# Mutations in a minibinder against phosphoribosyl-AMP cyclohydrolase

A phenylalanine on a helix of the target, phosphoribosyl-AMP cyclohydrolase, marks the binding site, with leucines, lysines and glutamates around it. An 80-residue minibinder faces this site with its second and third helices. All structures and binding outcomes here are computed predictions, and none comes from an assay.

Target sequence: MEKQYNPREFHPPLSGAGPKEAIDFEKGGGLVPAVVQEWGTGMVLMLAWVNKEALFLSMETGYAHYYSRSRNKLWKKGETSGHIQKIREILIDCDGDTILYIVEQTGPACHTGAKSCFFRRLSN

Starting binder: SLLDDDEAELGNLTDASVKRLLAKWVDIVFASRPSPEQDRLKRLLRRLYEAVQAGASRGEIRRIAIETFAAARALVEAQQ

Backbone model:
């Protein structure tokens, strides 16, 4: 019997749930990386760090929040610039140590003005 | 008993104690099942975080924190 692979069909989106065993914040000292992907296009926009409080606010407000390691504080993406990220889905990887934000991006995700932060090529 | 130290901290809030209480109460949400008590705690936690980020007065933060503590206690009691 042939199985069709669709990762979003295996795990329904979580909304405000408390799956304590699903997210391993301890491994990263209270932080997990969040990959951010654009809804519709599938483009990887950026990577940033999330603590429990940032994840809580992201879930409860529907807008992406992150934790700044350099400033030691929570921040809402686009609060000042208007380049907000409306969350469509939040997923967790198989080991529970990385999350994926699927977002509707307003304007560029990168502070340089680029749509994605991944615009510089190291490979040929 | 789980929350006994939390109640004592409400009497002498500092920036550090607010941060510890918020993190602890968010943990309680993540550990709990959906319920009306969980919904109330979530709303109050969001309100508390927003007040802190907006630079609200210490008195306003303490008043919200007292309500949030009561919601956290009610959730723990309802699910024990």
């Amino acid at each position: 019997m042939e199985k069709q692979y669709n990762p979003r069909e295996f795990h329904p989106p979580l909304s405000g749930a408390g799956p304590k065993e699903a997210i391993d914040f301890e491994k990263g000292g209270g932080l997990v990386p969040a990959v951010v992907q654009e809804w519709g296009t599938g483009m990887v926009l950026m990577l940033a760090w999330v603590n429990k409080e940032a994840l809580f606010l992201s879930m409860e407000t529907g807008y992406a929040h992150y934790y700044s390691r350099s400033r030691n504080k929570l921040w809402k993406k686009g609060e000042t610039s208007g380049h907000i990220q409306k969350i469509r889905e939040i997923l967790i990887d198989c080991d529970g140590d990385t999350i994926l934000y699927i977002v509707e991006q307003t304007g560029p995700a990168c502070h340089t003005g680029a749509k994605s932060c991944f615009f510089r090529r190291l490979s040929n | 008993s789980l929350l006994d130290d939390d109640e004592a901290e409400l009497g002498n809030l500092t920036d550090a104690s607010v941060k510890r209480l918020l993190a602890k109460w968010v943990d309680i949400v993540f550990a709990s099942r959906p319920s009306p008590e969980q919904d109330r705690l979530k709303r109050l936690l969001r309100r508390l975080y927003e007040a802190v980020q907006a630079g609200a007065s210490r008195g306003e933060i303490r008043r919200i924190a007292i309500e949030t503590f009561a919601a956290a206690r009610a959730l723990v009691e309802a699910q024990q």

Each variant is made from, and compared with, the template, meaning the best design so far. Mutated residues always belong to the binder.

## Serine in place of Arg46

Arg46, on helix 3, lies against target Thr61 and hydrogen-bonds to the backbone of target Glu60. Following the mutation to serine, the target is predicted to be bound less well than by the template. Ser46 only grazes target Phe56 and Glu60, and is probably too short to reach as the arginine does.

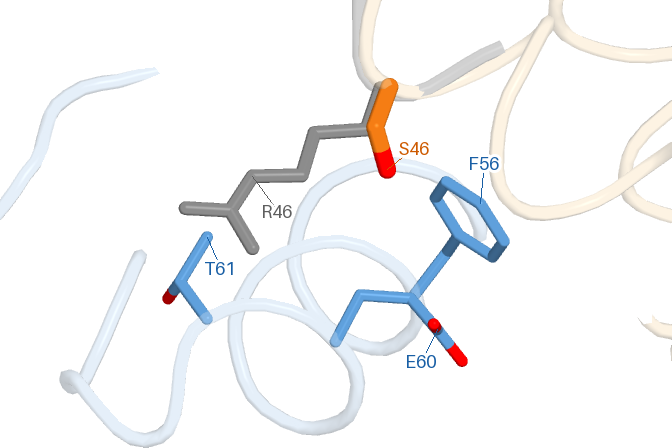
Serine (orange) in place of Arg46 (gray), with target Phe56, Glu60 and Thr61 in blue. Throughout, dashed lines are the polar contacts of just the one model drawn; some don't hold up in repeat predictions, and the text doesn't count them.

## Aspartate in place of Leu45

Leu45, on helix 3, rests on target Phe56. The consequence of aspartate here is greatly weakened predicted binding. No reliable pose emerges, plausibly because a carboxylate is costly to bury against an aromatic ring.

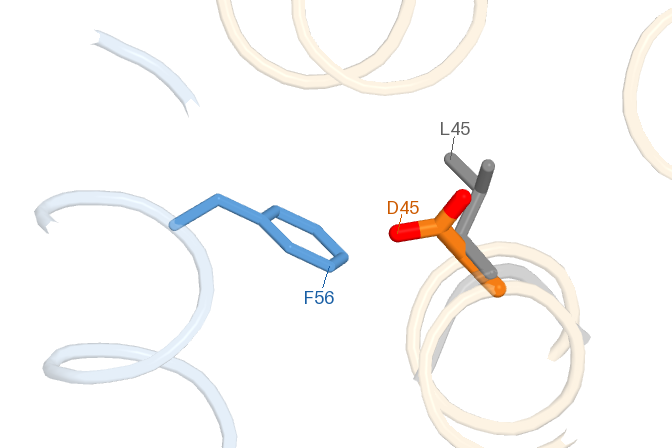
Aspartate in place of Leu45, with target Phe56.

## Tryptophan in place of Lys42

Lys42, on helix 3, contacts target Phe56 and forms a salt bridge with target Glu60. For the tryptophan variant, the prediction is weaker binding. Trp42 touches target Pro19, Phe56 and Met59 and hydrogen-bonds to Glu60, but the pose shifts. Despite new polar contacts elsewhere, binder Val26 leaves target Phe56 and binder Arg46 leaves target Thr61, suggesting that the bulky ring displaces useful packing.

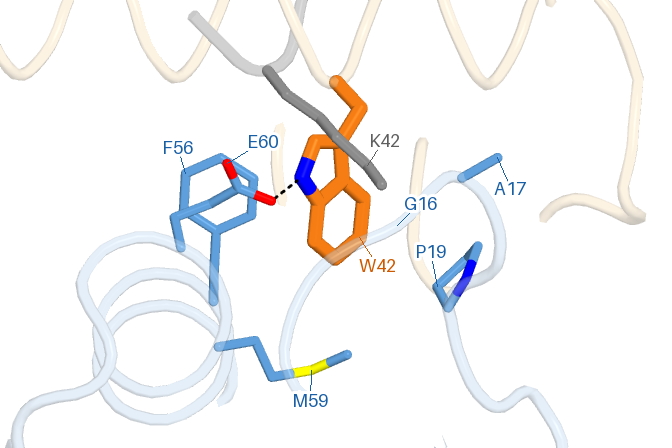
Tryptophan in place of Lys42, with target Pro19, Phe56, Met59 and Glu60.

## Tryptophan in place of Phe30

Phe30, on helix 2, sits against target Lys52, Leu55 and Phe56. The tryptophan variant is predicted to bind about as well as the template and is not carried forward. Trp30 additionally reaches target Pro19, Lys20 and Phe25. Losses elsewhere, including the contact of binder Val26 with target Lys52, may offset that gain.

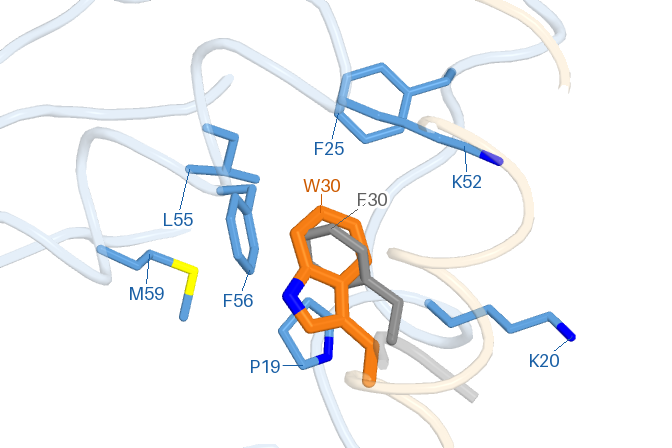
Tryptophan in place of Phe30, with target Pro19, Lys20, Phe25, Lys52, Leu55 and Phe56.

## Phenylalanine in place of Leu45

This mutation puts an aromatic ring where Leu45 meets target Phe56. With it, the binder likely ranks far below the template. No dependable pose is found. Since aspartate also fares badly, the position appears to need both nonpolar character and a leucine-like size or shape.

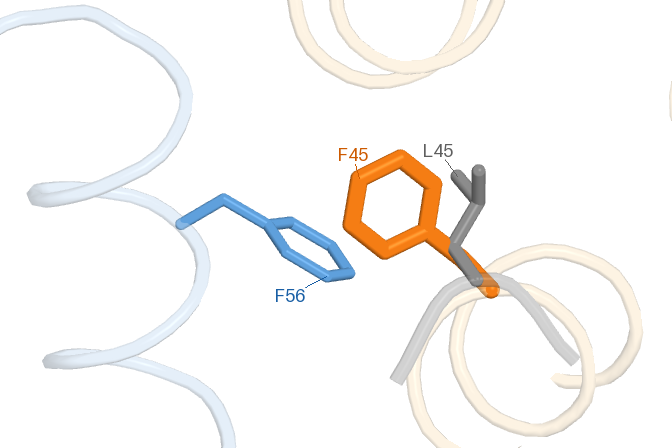
Phenylalanine in place of Leu45, with target Phe56.

## Aspartate in place of Glu7, glutamate in place of Gln38, arginine in place of Lys42

Glu7 on helix 1 and Gln38 on helix 3 make no lasting target contact, while Lys42 engages target Phe56 and Glu60. Following these mutations, the target is expected to be bound far less well than by the template. The pose is uncertain, so contacts cannot explain the loss, and no single mutation can be blamed.

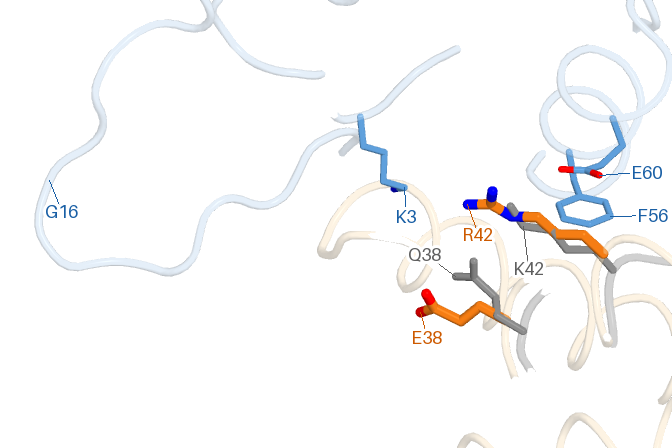
Arginine in place of Lys42 and glutamate in place of Gln38, with target Lys3, Gly16, Phe56 and Glu60.

## Alanine in place of Lys42

Alanine removes the charge that pairs Lys42 with target Glu60. The computed consequence is roughly preserved binding, and the template stays unchanged. Ala42 still touches target Phe56. The salt bridge apparently adds little, as is common for ion pairs exposed to water.

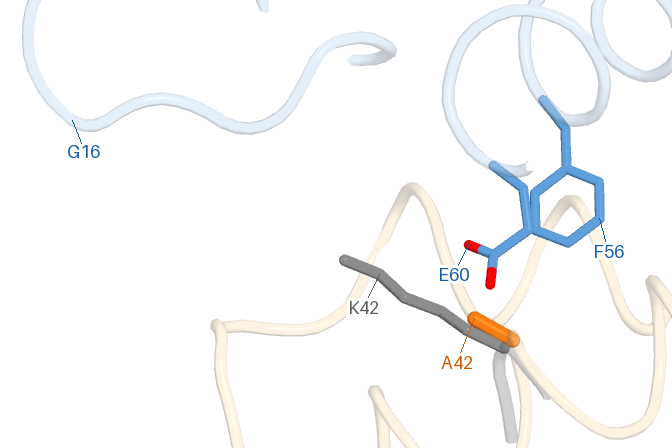
Alanine in place of Lys42, with target Gly16, Phe56 and Glu60.

## Methionine in place of Gln53

Binder Gln53, on helix 3, only brushes target Leu74. For the methionine variant, the prediction is stronger binding, and it becomes the template. Met53 lies against target Trp75, and binder Tyr49 gains a hydrogen bond to target Glu53. A flexible thioether probably suits this nonpolar patch better than an amide does.

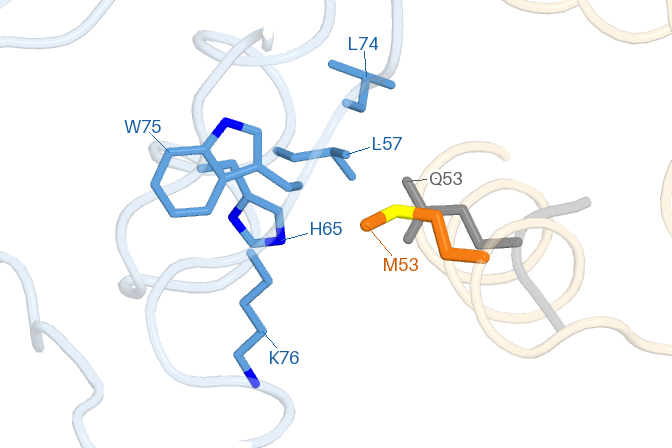
Methionine in place of Gln53, with target Leu57, His65, Leu74, Trp75 and Lys76.

## Tryptophan in place of Phe30, leucine in place of Lys42, lysine in place of Arg46

In this template, Phe30 touches target Lys20, Lys52 and Leu55, while binder Lys42 and Arg46 together cover target Phe56, Glu60 and Thr61. The triple variant is predicted to bind far worse, and it has no reliable pose. Tryptophan alone is tolerated in the starting design, which points tentatively to the helix 3 mutations or to the combination.

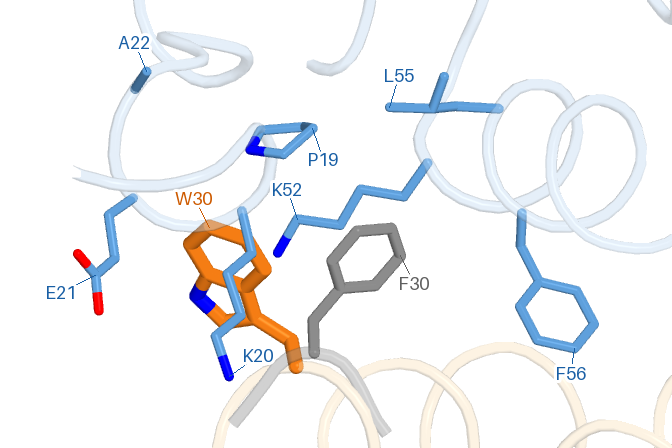
Tryptophan in place of Phe30, with the variant overlaid on the template's pose beside target Lys20, Lys52, Leu55 and Phe56.

## Methionines in place of Val26 and Val29, glutamine in place of Arg46

On helix 2, Val26 contacts target Lys52 and Phe56, and Val29 skims the same ring. Arg46 meets target Glu60 and Thr61. With these mutations, the binder likely ranks far below the template. Both methionines touch target Phe56, but the pose shifts, Gln46 makes only glancing contact, and binder Lys42 loses target Phe56 and Glu60. Added bulk on helix 2, loss of the arginine, or both may loosen helix 3.

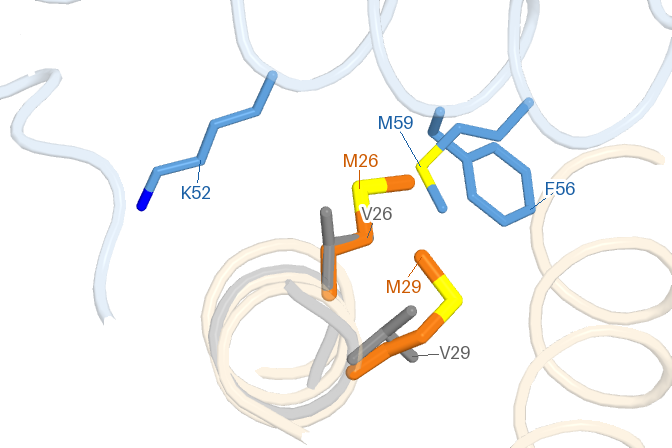
Methionines in place of Val26 and Val29, with the template overlaid on the new pose beside target Lys52, Phe56 and Met59.

## Isoleucine in place of Phe30, glutamate in place of Ala31, aspartate in place of Arg33

Phe30 spans target Lys20, Lys52 and Leu55, whereas neighboring Ala31 and loop residue Arg33 have no stable target contact. Following these mutations, the target is expected to be bound less well than by the template. Ile30 retains only target Lys52. Asp33 forms a salt bridge with target Lys20, which may be too little to replace the ring's packing, although the individual effects are not separated.

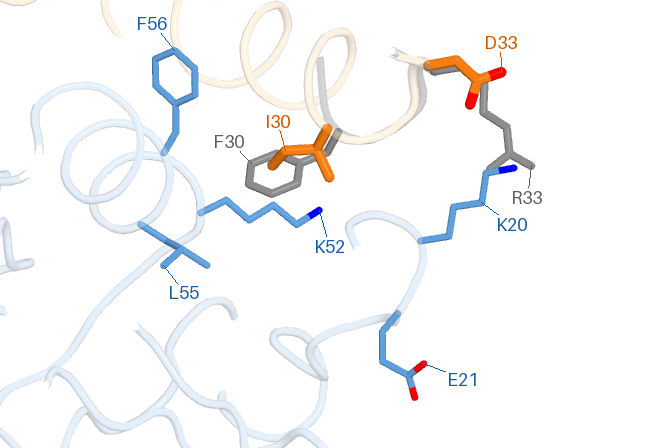
Isoleucine in place of Phe30 and aspartate in place of Arg33, with target Lys20, Lys52, Leu55 and Phe56.

## Isoleucine in place of Leu21, glutamine in place of Leu22, serine in place of Ala23

On helix 2, Leu22 and Ala23 lightly touch target Glu53, and Leu21 has no persistent target contact. The consequence of these mutations is strengthened predicted binding, and all three enter the template. Ser23 hydrogen-bonds to target Lys52 and Glu53, and binder Phe30 gains contact with target Pro19 and Phe56. The hydroxyl is a plausible contributor, but Ile21 and Gln22, though lacking steady target contacts, could act indirectly.

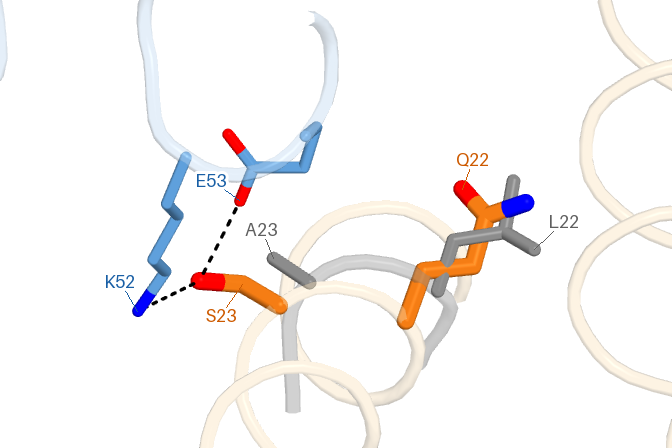
Serine in place of Ala23 and glutamine in place of Leu22, with target Lys52 and Glu53.

## Glutamate in place of Val26

Val26 nestles against target Lys52 and Phe56. For the glutamate variant, the prediction is much weaker binding, with no trustworthy pose. Burying a charge beside the ring probably costs more than pairing with the lysine could return.

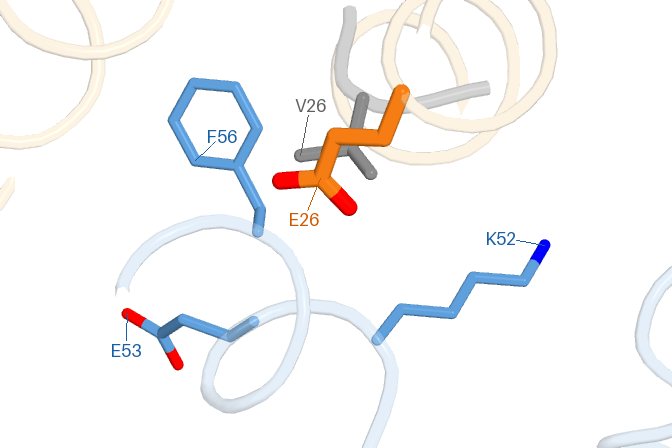
Glutamate in place of Val26, with target Lys52, Glu53 and Phe56.

## Valines in place of Phe30 and Lys42, histidine in place of Tyr49

All three original residues touch target Phe56, and Tyr49, on helix 3, also meets target Glu53, Leu57 and Leu74. This variant is predicted to bind far worse. Its pose is unresolved. Shrinking three side chains at once may strip too much packing from the site, but their shares are unknown.

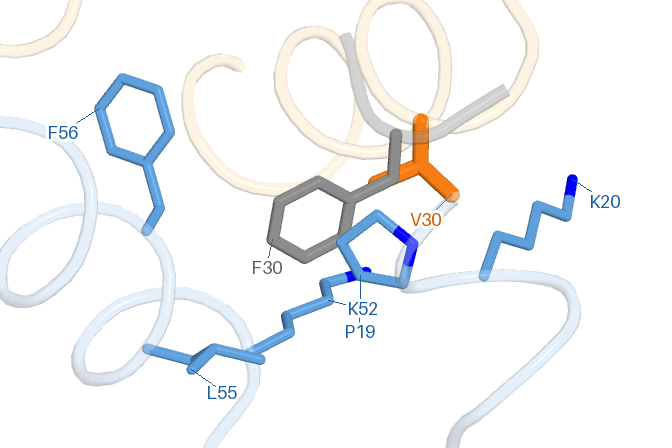
Valine in place of Phe30, with the variant overlaid on the template's pose beside target Pro19, Lys20, Lys52, Leu55 and Phe56.

## Glutamate in place of Ser23

Ser23 hydrogen-bonds to target Lys52 and Glu53. With glutamate here, the binder likely ranks below the template. Glu23 loses those bonds and presses against target Glu53, where the like charges probably repel.

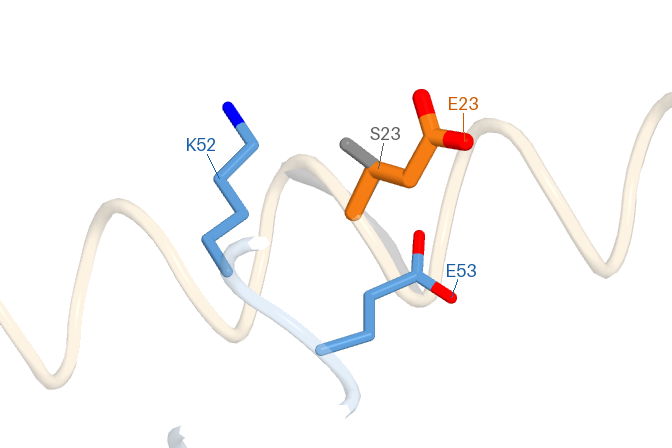
Glutamate in place of Ser23, with target Lys52 and Glu53.

## Leucine in place of Tyr49

Tyr49 lies across target Glu53, Phe56, Leu57 and Leu74. Following the mutation to leucine, the target is predicted to be bound better than by the template, and the mutation is kept. Leu49 retains all these partners except Leu74. Binder Lys19 gains a hydrogen bond to the backbone of target Asn72, and binder Ser23 and Val26 add contacts with target Glu53, while binder Arg46 loses its bond to the target backbone. The smaller nonpolar side chain may let helix 2 settle closer.

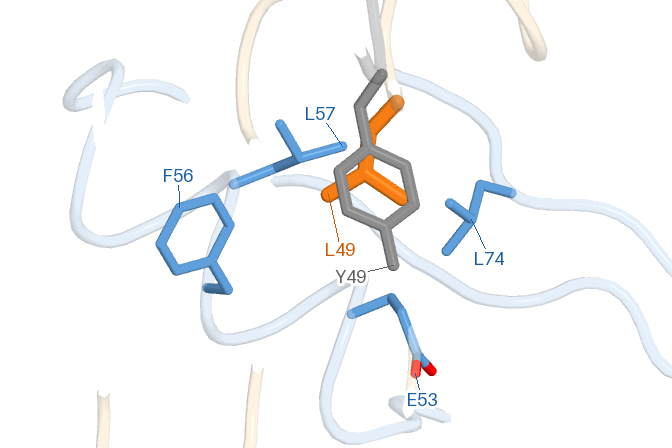
Leucine in place of Tyr49, with target Glu53, Phe56, Leu57 and Leu74.

## The resulting design and the target's preferences

The best design carries Ile21, Gln22, Ser23, Leu49 and Met53. It is predicted to bind far better than the starting binder, and its interface is modelled with confidence.

Final binder: SLLDDDEAELGNLTDASVKRIQSKWVDIVFASRPSPEQDRLKRLLRRLLEAVMAGASRGEIRRIAIETFAAARALVEAQQ

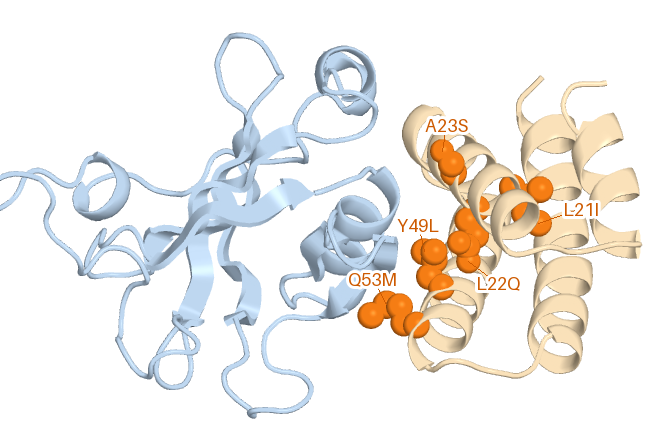
The whole final complex, with the target pale blue, the binder pale orange and side chains that differ from the start as orange spheres.

The predictions favor a closely fitted nonpolar surface around target Phe56, formed by binder Val26, Val29, Phe30, Leu45 and Leu49. Binder position 30 accepts phenylalanine or tryptophan, and position 49 does better with leucine than with tyrosine. Methionine at binder position 53 extends the surface to target His65, Leu74 and Trp75.

At the edges, the predictions favor a small hydrogen-bonding residue at binder position 23, facing target Glu53, and a long arginine at position 46, reaching target Leu57 and Thr61. Binder position 42 accepts lysine or alanine, so its salt bridge appears optional. The predictions disfavor acidic residues at binder positions 23, 26 and 45, tryptophan at 42, phenylalanine at 45 and shortening Arg46 to serine.